# Substitutions in a minibinder against a DsrE/DsrF-like family protein

The target was a DsrE/DsrF-like family protein from Pseudomonadota.

Target sequence: MNVTQRLATSCLVGALLTSTGAMAESMDSAESKSAENKALFIVTSNSLQTQGMAMVLGNAMQAKGVSVDVLLCDQAGDLALSSTVSQALKPRNVTPEQLMAKLQSKGANISVCALYLPNSEHNAQDLRDGIKVATPPEMADMMTSDNVRVYSF

Starting binder sequence: NLSFNPSDERILRLAYSAYSGKKEPSVEEGRNFFNKKLREGDDETLYYLLLSLGKVKDKEDKEAIIRLASYFKDKGLYQEVEDYVRRN

All structures and changes in binding described here were predicted by computation, not observed in experiments.

1. Ala18→Gln, Tyr48→Ser, Ser52→Gly and Leu53→Phe were expected to reduce affinity greatly relative to the starting binder, which remained the working design. Binder Ala18 and Ser52 had made backbone hydrogen bonds with target Val133 and Ala124, respectively, while binder Tyr48 lay against target Ala114 and Pro136. The mutant could not be placed reliably on the target. Losing the aromatic ring and putting a flexible glycine into helix 3 were both plausible causes.

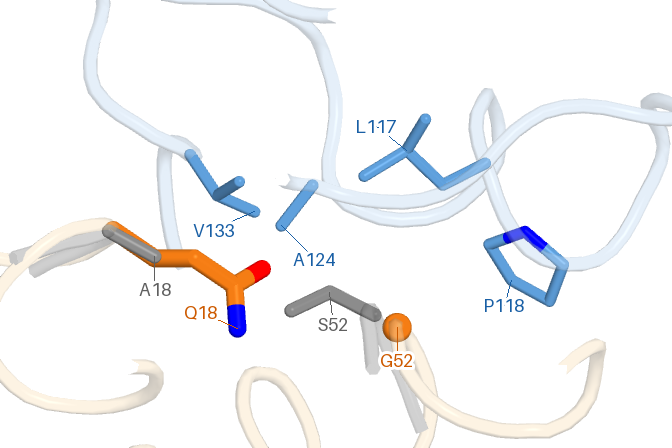
Ala18→Gln and Ser52→Gly near target Leu117, Pro118, Ala124 and Val133, with old side chains in gray, new ones in orange and target residues in blue. Dashes in these pictures mark polar contacts in a single prediction; the text follows the consensus of the predictions, so the two can differ.

2. With Leu49→Arg and Leu53→Gln, the mutant was expected to be a much weaker binder. In the working design, Leu49 only grazed target Val133, and Leu53 lightly met target Asn123 and Ala124. No dependable binding geometry emerged. Replacing two leucines with charged or polar residues may have disturbed the hydrophobic packing around helix 3.

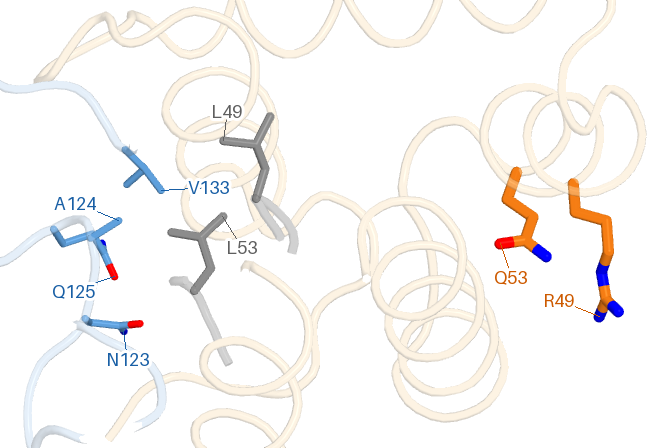
Leu53→Gln and Leu49→Arg overlaid on the working design's pose, with target Asn123, Ala124, Gln125 and Val133.

3. Leu14→Ile, Glu44→Met, Ser52→Asn and Lys55→Gly together were expected to reduce affinity sharply. Binder positions 14 and 44 kept their contacts with target Gln125 and Pro137. Binder Asn52 reached further across the target and bonded to its Ala114 backbone, but gave up the backbone hydrogen bond with its Ala124. Binder Gly55 lost the lysine's contacts with target Ser120 and Glu121. The added contacts apparently did not compensate for these losses.

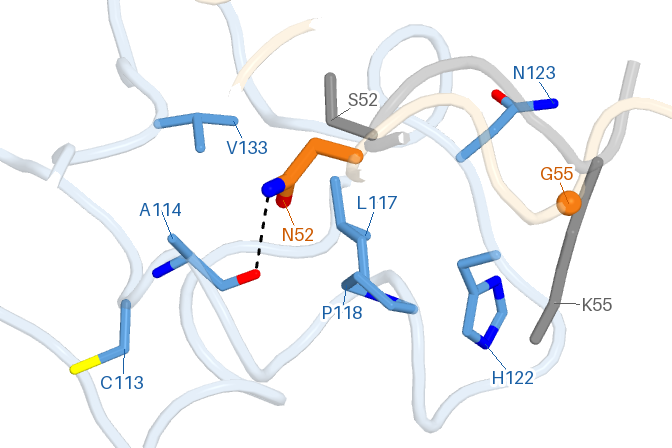
Ser52→Asn and Lys55→Gly among target residues including Ala114, Leu117, Pro118 and Val133.

4. The mutant carrying Leu14→Asn, Tyr48→Leu, Leu51→Glu and Lys55→Tyr was expected to be a far weaker binder. Its position on the target was too uncertain for contacts to be assigned. The substitutions removed the binder ring that had covered target Ala114 and Pro136, introduced a charge where binder Leu51 had brushed target Pro118, and replaced the partners of target Gln125 and Ser120. Any of these could have contributed.

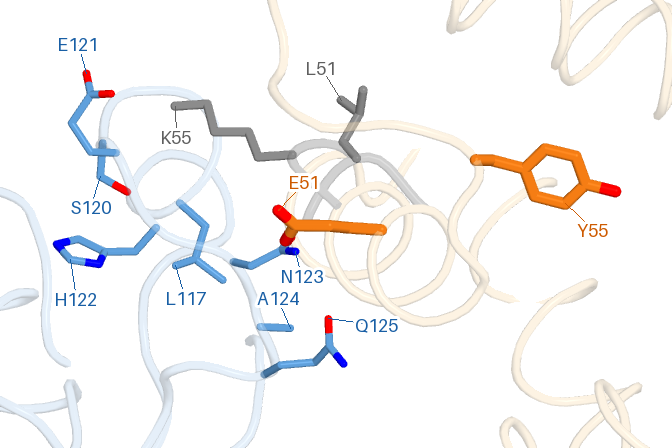
Lys55→Tyr and Leu51→Glu superimposed on the working design's pose, beside target Leu117 and Ser120 through Gln125.

5. Leu14→Gln and Leu51→Phe were expected to reduce affinity. Binder Phe51 sat more fully against target Pro118 than the leucine had, as aromatic rings often do with proline. However, binder Gln14 kept only marginal contact with target Gln125, and binder Lys55 no longer rested on target Glu121. These losses may have outweighed any benefit from the ring.

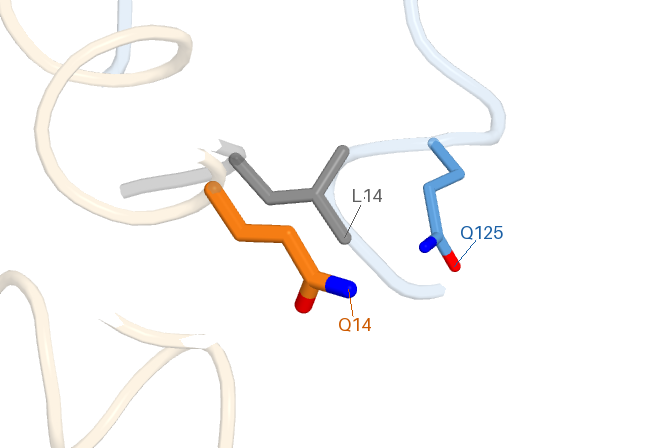
Leu14→Gln beside target Gln125.

6. For Leu49→Asp with Leu51→Ala, a large reduction in affinity was expected. Both positions kept their faint contacts, with target Val133 and Pro118 respectively. The changes appeared elsewhere: binder Lys55 and Tyr84 lost their hydrogen bonds to the target backbone at Ser120 and Pro118, and binder Lys23 stopped lying against target Asp129. Aspartate is charged and a poor helix former, so it may have unsettled helix 3 and its neighbours.

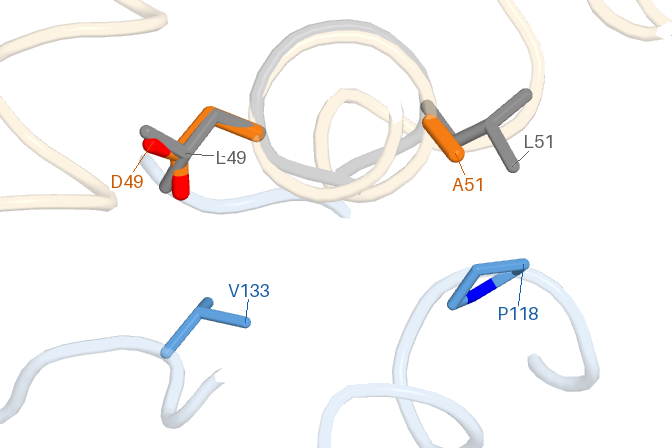
Leu49→Asp and Leu51→Ala with target Pro118 and Val133.

7. Combining Leu14→Gly, Ala18→Phe, Lys23→Gln and Leu49→Pro gave what was expected to be a much weaker binder. No trustworthy complex was obtained. Glutamine could not reproduce the salt bridge from binder Lys23 to target Asp129, and phenylalanine may have been too bulky where the binder's backbone met target Val133. Glycine and proline could also have destabilized helices 1 and 3.

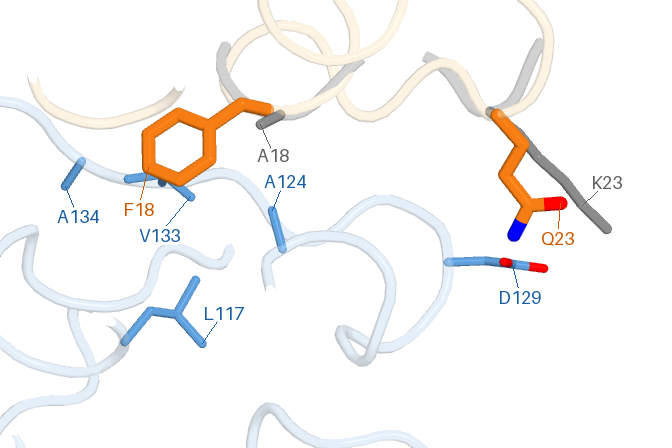
Ala18→Phe and Lys23→Gln overlaid on the working design's pose, near target Leu117, Ala124, Asp129, Val133 and Ala134.

8. Ser52→Ile and Leu53→Met were expected to reduce affinity substantially. Binder Ile52 contacted the target's nonpolar Leu117, Pro118 and Val133, but the backbone hydrogen bond with target Ala124 disappeared. Binder Met53 made no lasting contact, and binder Tyr48 and Lys55 came away from target Ala114 and Glu121. As with asparagine, a larger side chain at position 52 may have held the two backbones apart.

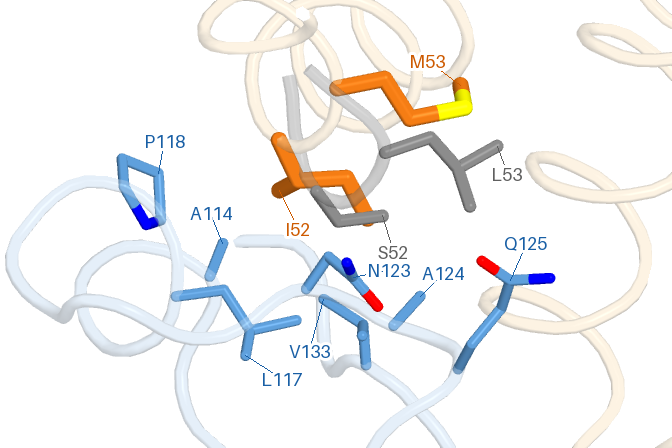
Ser52→Ile and Leu53→Met facing target residues including Leu117, Pro118, Ala124 and Val133.

9. The Gly21→Asp and Val56→Ser mutant was expected to be a far weaker binder. Both loop positions had made only glancing contacts. Binder Asp21 now leaned on target Gly130, but binder Ala18 and Ser52 both lost their packing against target Val133, and binder Lys55 left target Glu121. Glycine permits backbone shapes that other residues resist, so replacing it may have shifted how the binder sat, although the two substitutions were not separated.

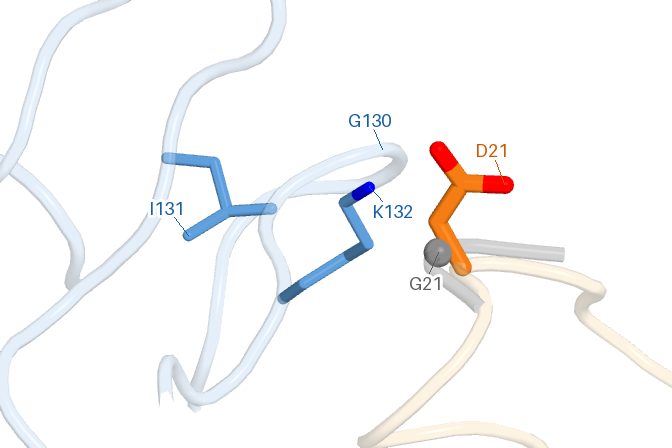
Gly21→Asp next to target Gly130, Ile131 and Lys132.

10. With Lys23→Asp and Ser52→Val, reduced affinity was expected. Binder Asp23 turned the salt bridge with target Asp129 into a close pairing of negative charges, though it bonded to the backbone of target Gly130. Binder Val52, like isoleucine, met target Leu117 and Pro118 while losing the hydrogen bond with target Ala124. Binder Lys55 also traded contacts, and binder Tyr84 lost its hydrogen bond. Repulsion and the missing bonds probably contributed.

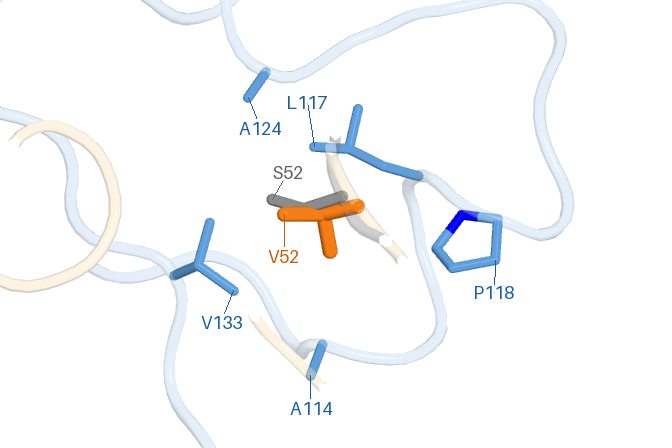
Ser52→Val with target Ala114, Leu117, Pro118, Ala124 and Val133.

11. Asn1→Gln and Thr45→Ser were expected to enhance affinity, and this mutant became the working design. Binder Thr45 had scarcely reached target Thr135, whereas Ser45 settled against it. Binder Lys55 also gained a backbone hydrogen bond to target Asn123. Position 1 had no persistent target contact in either form. Removing the threonine methyl group may therefore have allowed a closer fit, though that substitution was not tested alone.

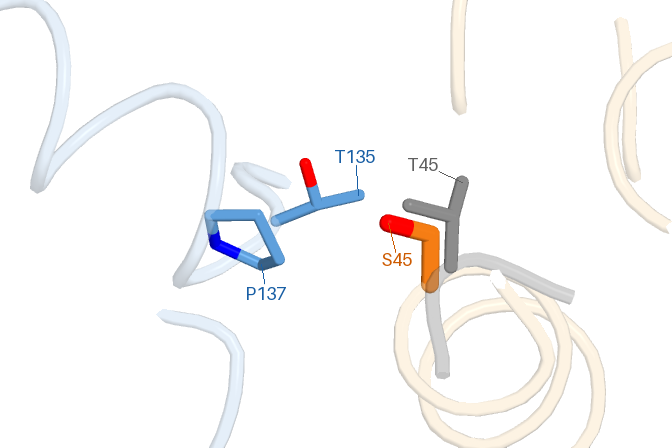
Thr45→Ser beside target Thr135 and Pro137.

12. Tyr19→Phe, Leu51→Trp, Lys55→Gln and Tyr84→Glu were expected to reduce affinity greatly relative to the new working design. Lacking a hydroxyl, binder Phe19 lost the hydrogen bond to target Glu138. Binder Gln55 kept none of the lysine's hydrogen bonds along the target's Leu117 to Asn123 stretch. Binder Trp51 still lay on target Pro118, but binder Glu84 did not, and the salt bridge to target Asp129 also went. A new backbone bond between binder Gly21 and target Gly130 was apparently too little to offset this.

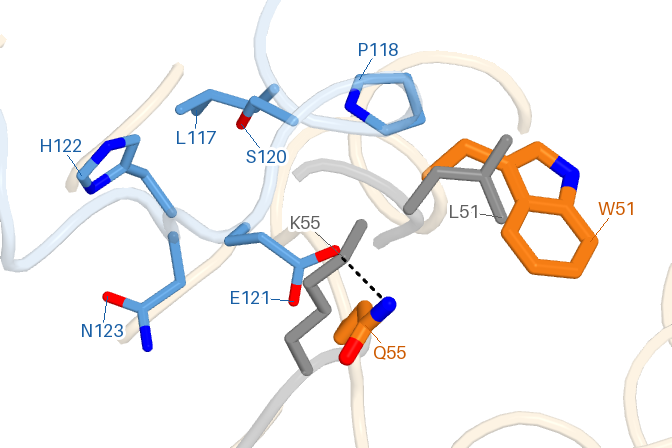
Lys55→Gln and Leu51→Trp with target Leu117, Pro118 and Ser120 through Asn123.

13. Ser52→Ala and Tyr84→Phe were expected to leave affinity essentially unchanged, and were not carried forward. Binder Ala52 preserved both the backbone hydrogen bond with target Ala124 and the contact with target Val133. Binder Phe84 stayed against target Pro118 without the tyrosine's hydrogen bond, and binder Lys55 lost its bond to target Asn123. Neither hydroxyl seemed essential, which suggested that small size was what mattered at position 52.

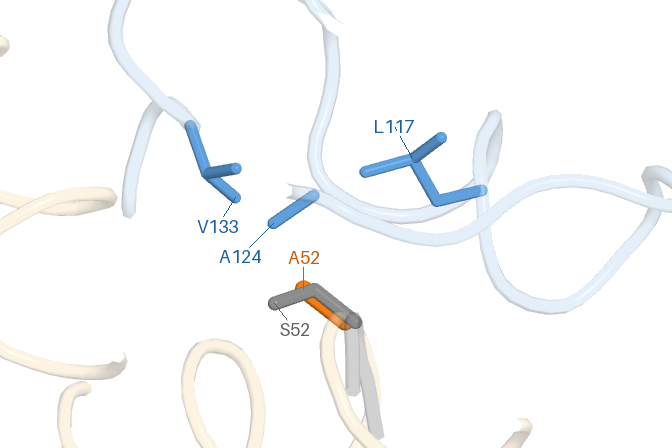
Ser52→Ala near target Leu117, Ala124 and Val133.

14. A mutant with Ser20→Tyr and Ser52→Trp was expected to be a much weaker binder. It had no well-defined placement on the target. Binder Ser20 had only skimmed target Lys132, but binder Ser52 had fitted closely among target Leu117, Ala124 and Val133. Tryptophan probably could not fit there, although a cost from the new tyrosine could not be excluded.

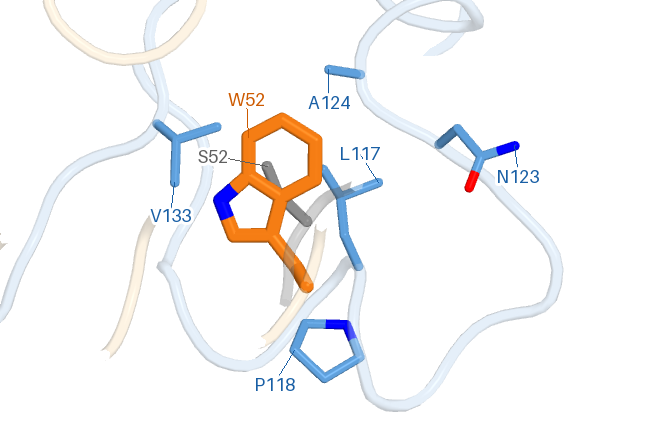
Ser52→Trp with target Leu117, Pro118, Asn123, Ala124 and Val133.

15. Leu14→Val, Asp42→Gln, Leu53→Phe and Val56→Ser were together expected to reduce affinity steeply. Binder Phe53 made fuller contact with target Ala124 and Gln125, but the shorter binder Val14 no longer reached that glutamine, and positions 42 and 56 lost their slight contacts. Binder Ser52 parted from target Leu117, and binder Lys55 lost interactions with target Glu121 and Asn123. The new ring may have gained its contacts at its neighbours' expense.

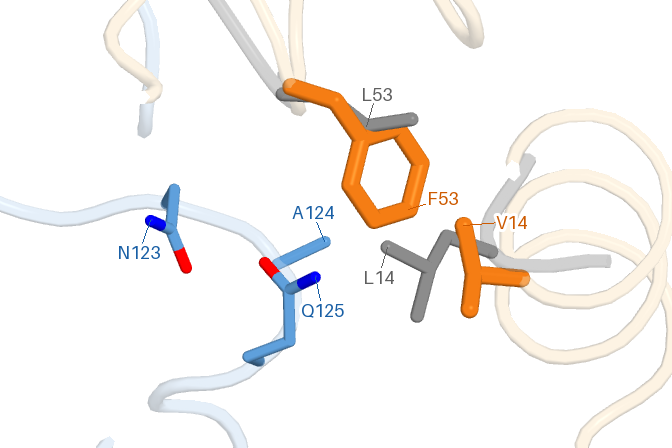
Leu53→Phe and Leu14→Val around target Asn123, Ala124 and Gln125.

16. With Leu2→Pro, Ala15→Val, Asn35→Arg and Asp58→Asn, the mutant was expected to be a stronger binder, and it became the working design. None of these positions touched the target consistently, before or after. Binder Ser52 even lost its contact with target Leu117, as binder Lys55 did its interactions with target Ser120 and Glu121. The contacts did not explain the gain, and no single substitution could be credited.

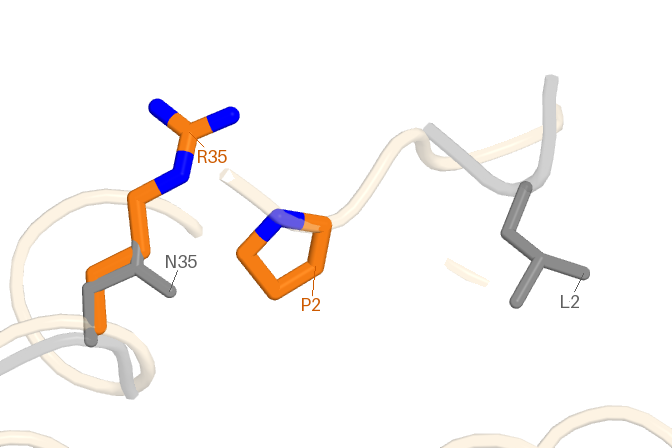
Leu2→Pro and Asn35→Arg, with the previous binder overlaid on the new pose and no target residue near enough to be drawn.

Mutant 16 was the best design overall and was expected to be a much stronger binder than the starting sequence. It carried Asn1→Gln, Leu2→Pro, Ala15→Val, Asn35→Arg, Thr45→Ser and Asp58→Asn, and its interface was predicted with confidence.

Final binder sequence: QPSFNPSDERILRLVYSAYSGKKEPSVEEGRNFFRKKLREGDDESLYYLLLSLGKVKNKEDKEAIIRLASYFKDKGLYQEVEDYVRRN

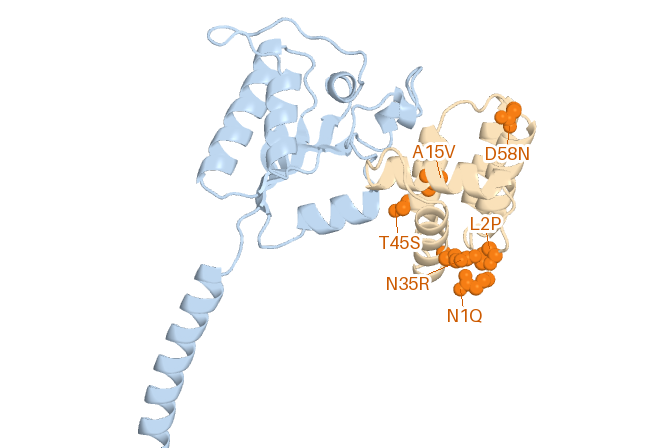
The whole final complex, with the target in pale blue, the binder in pale orange and side chains that differ from the start as orange spheres.

The predictions favored a binder whose backbone came close to the target's. In the final design, binder Ala18, Gly21 and Ser52 made backbone hydrogen bonds with target Val133, Gly130 and Ala124, respectively, and small residues appeared to suit all three sites. Position 52 accepted serine or alanine, while every mutant with a larger residue or glycine there was expected to be weaker. Around these bonds, the favored arrangement had an aromatic binder Tyr48 on target Ala114 and Pro136, a nonpolar Leu49 on target Val133 and Thr135, Leu14 on target Gln125, and a small Ser45 on target Thr135. Target Glu138 was met by a hydrogen bond from binder Tyr19 and a salt bridge from binder Lys37.

The predictions disfavored bulk at the close backbone contacts, charge or proline at binder position 49, replacement of binder Leu14, and an acidic residue facing target Asp129. Mutants replacing binder Lys55 also fared poorly, although several of its contacts proved dispensable. Because every mutant combined substitutions, these preferences for individual positions remained inferences.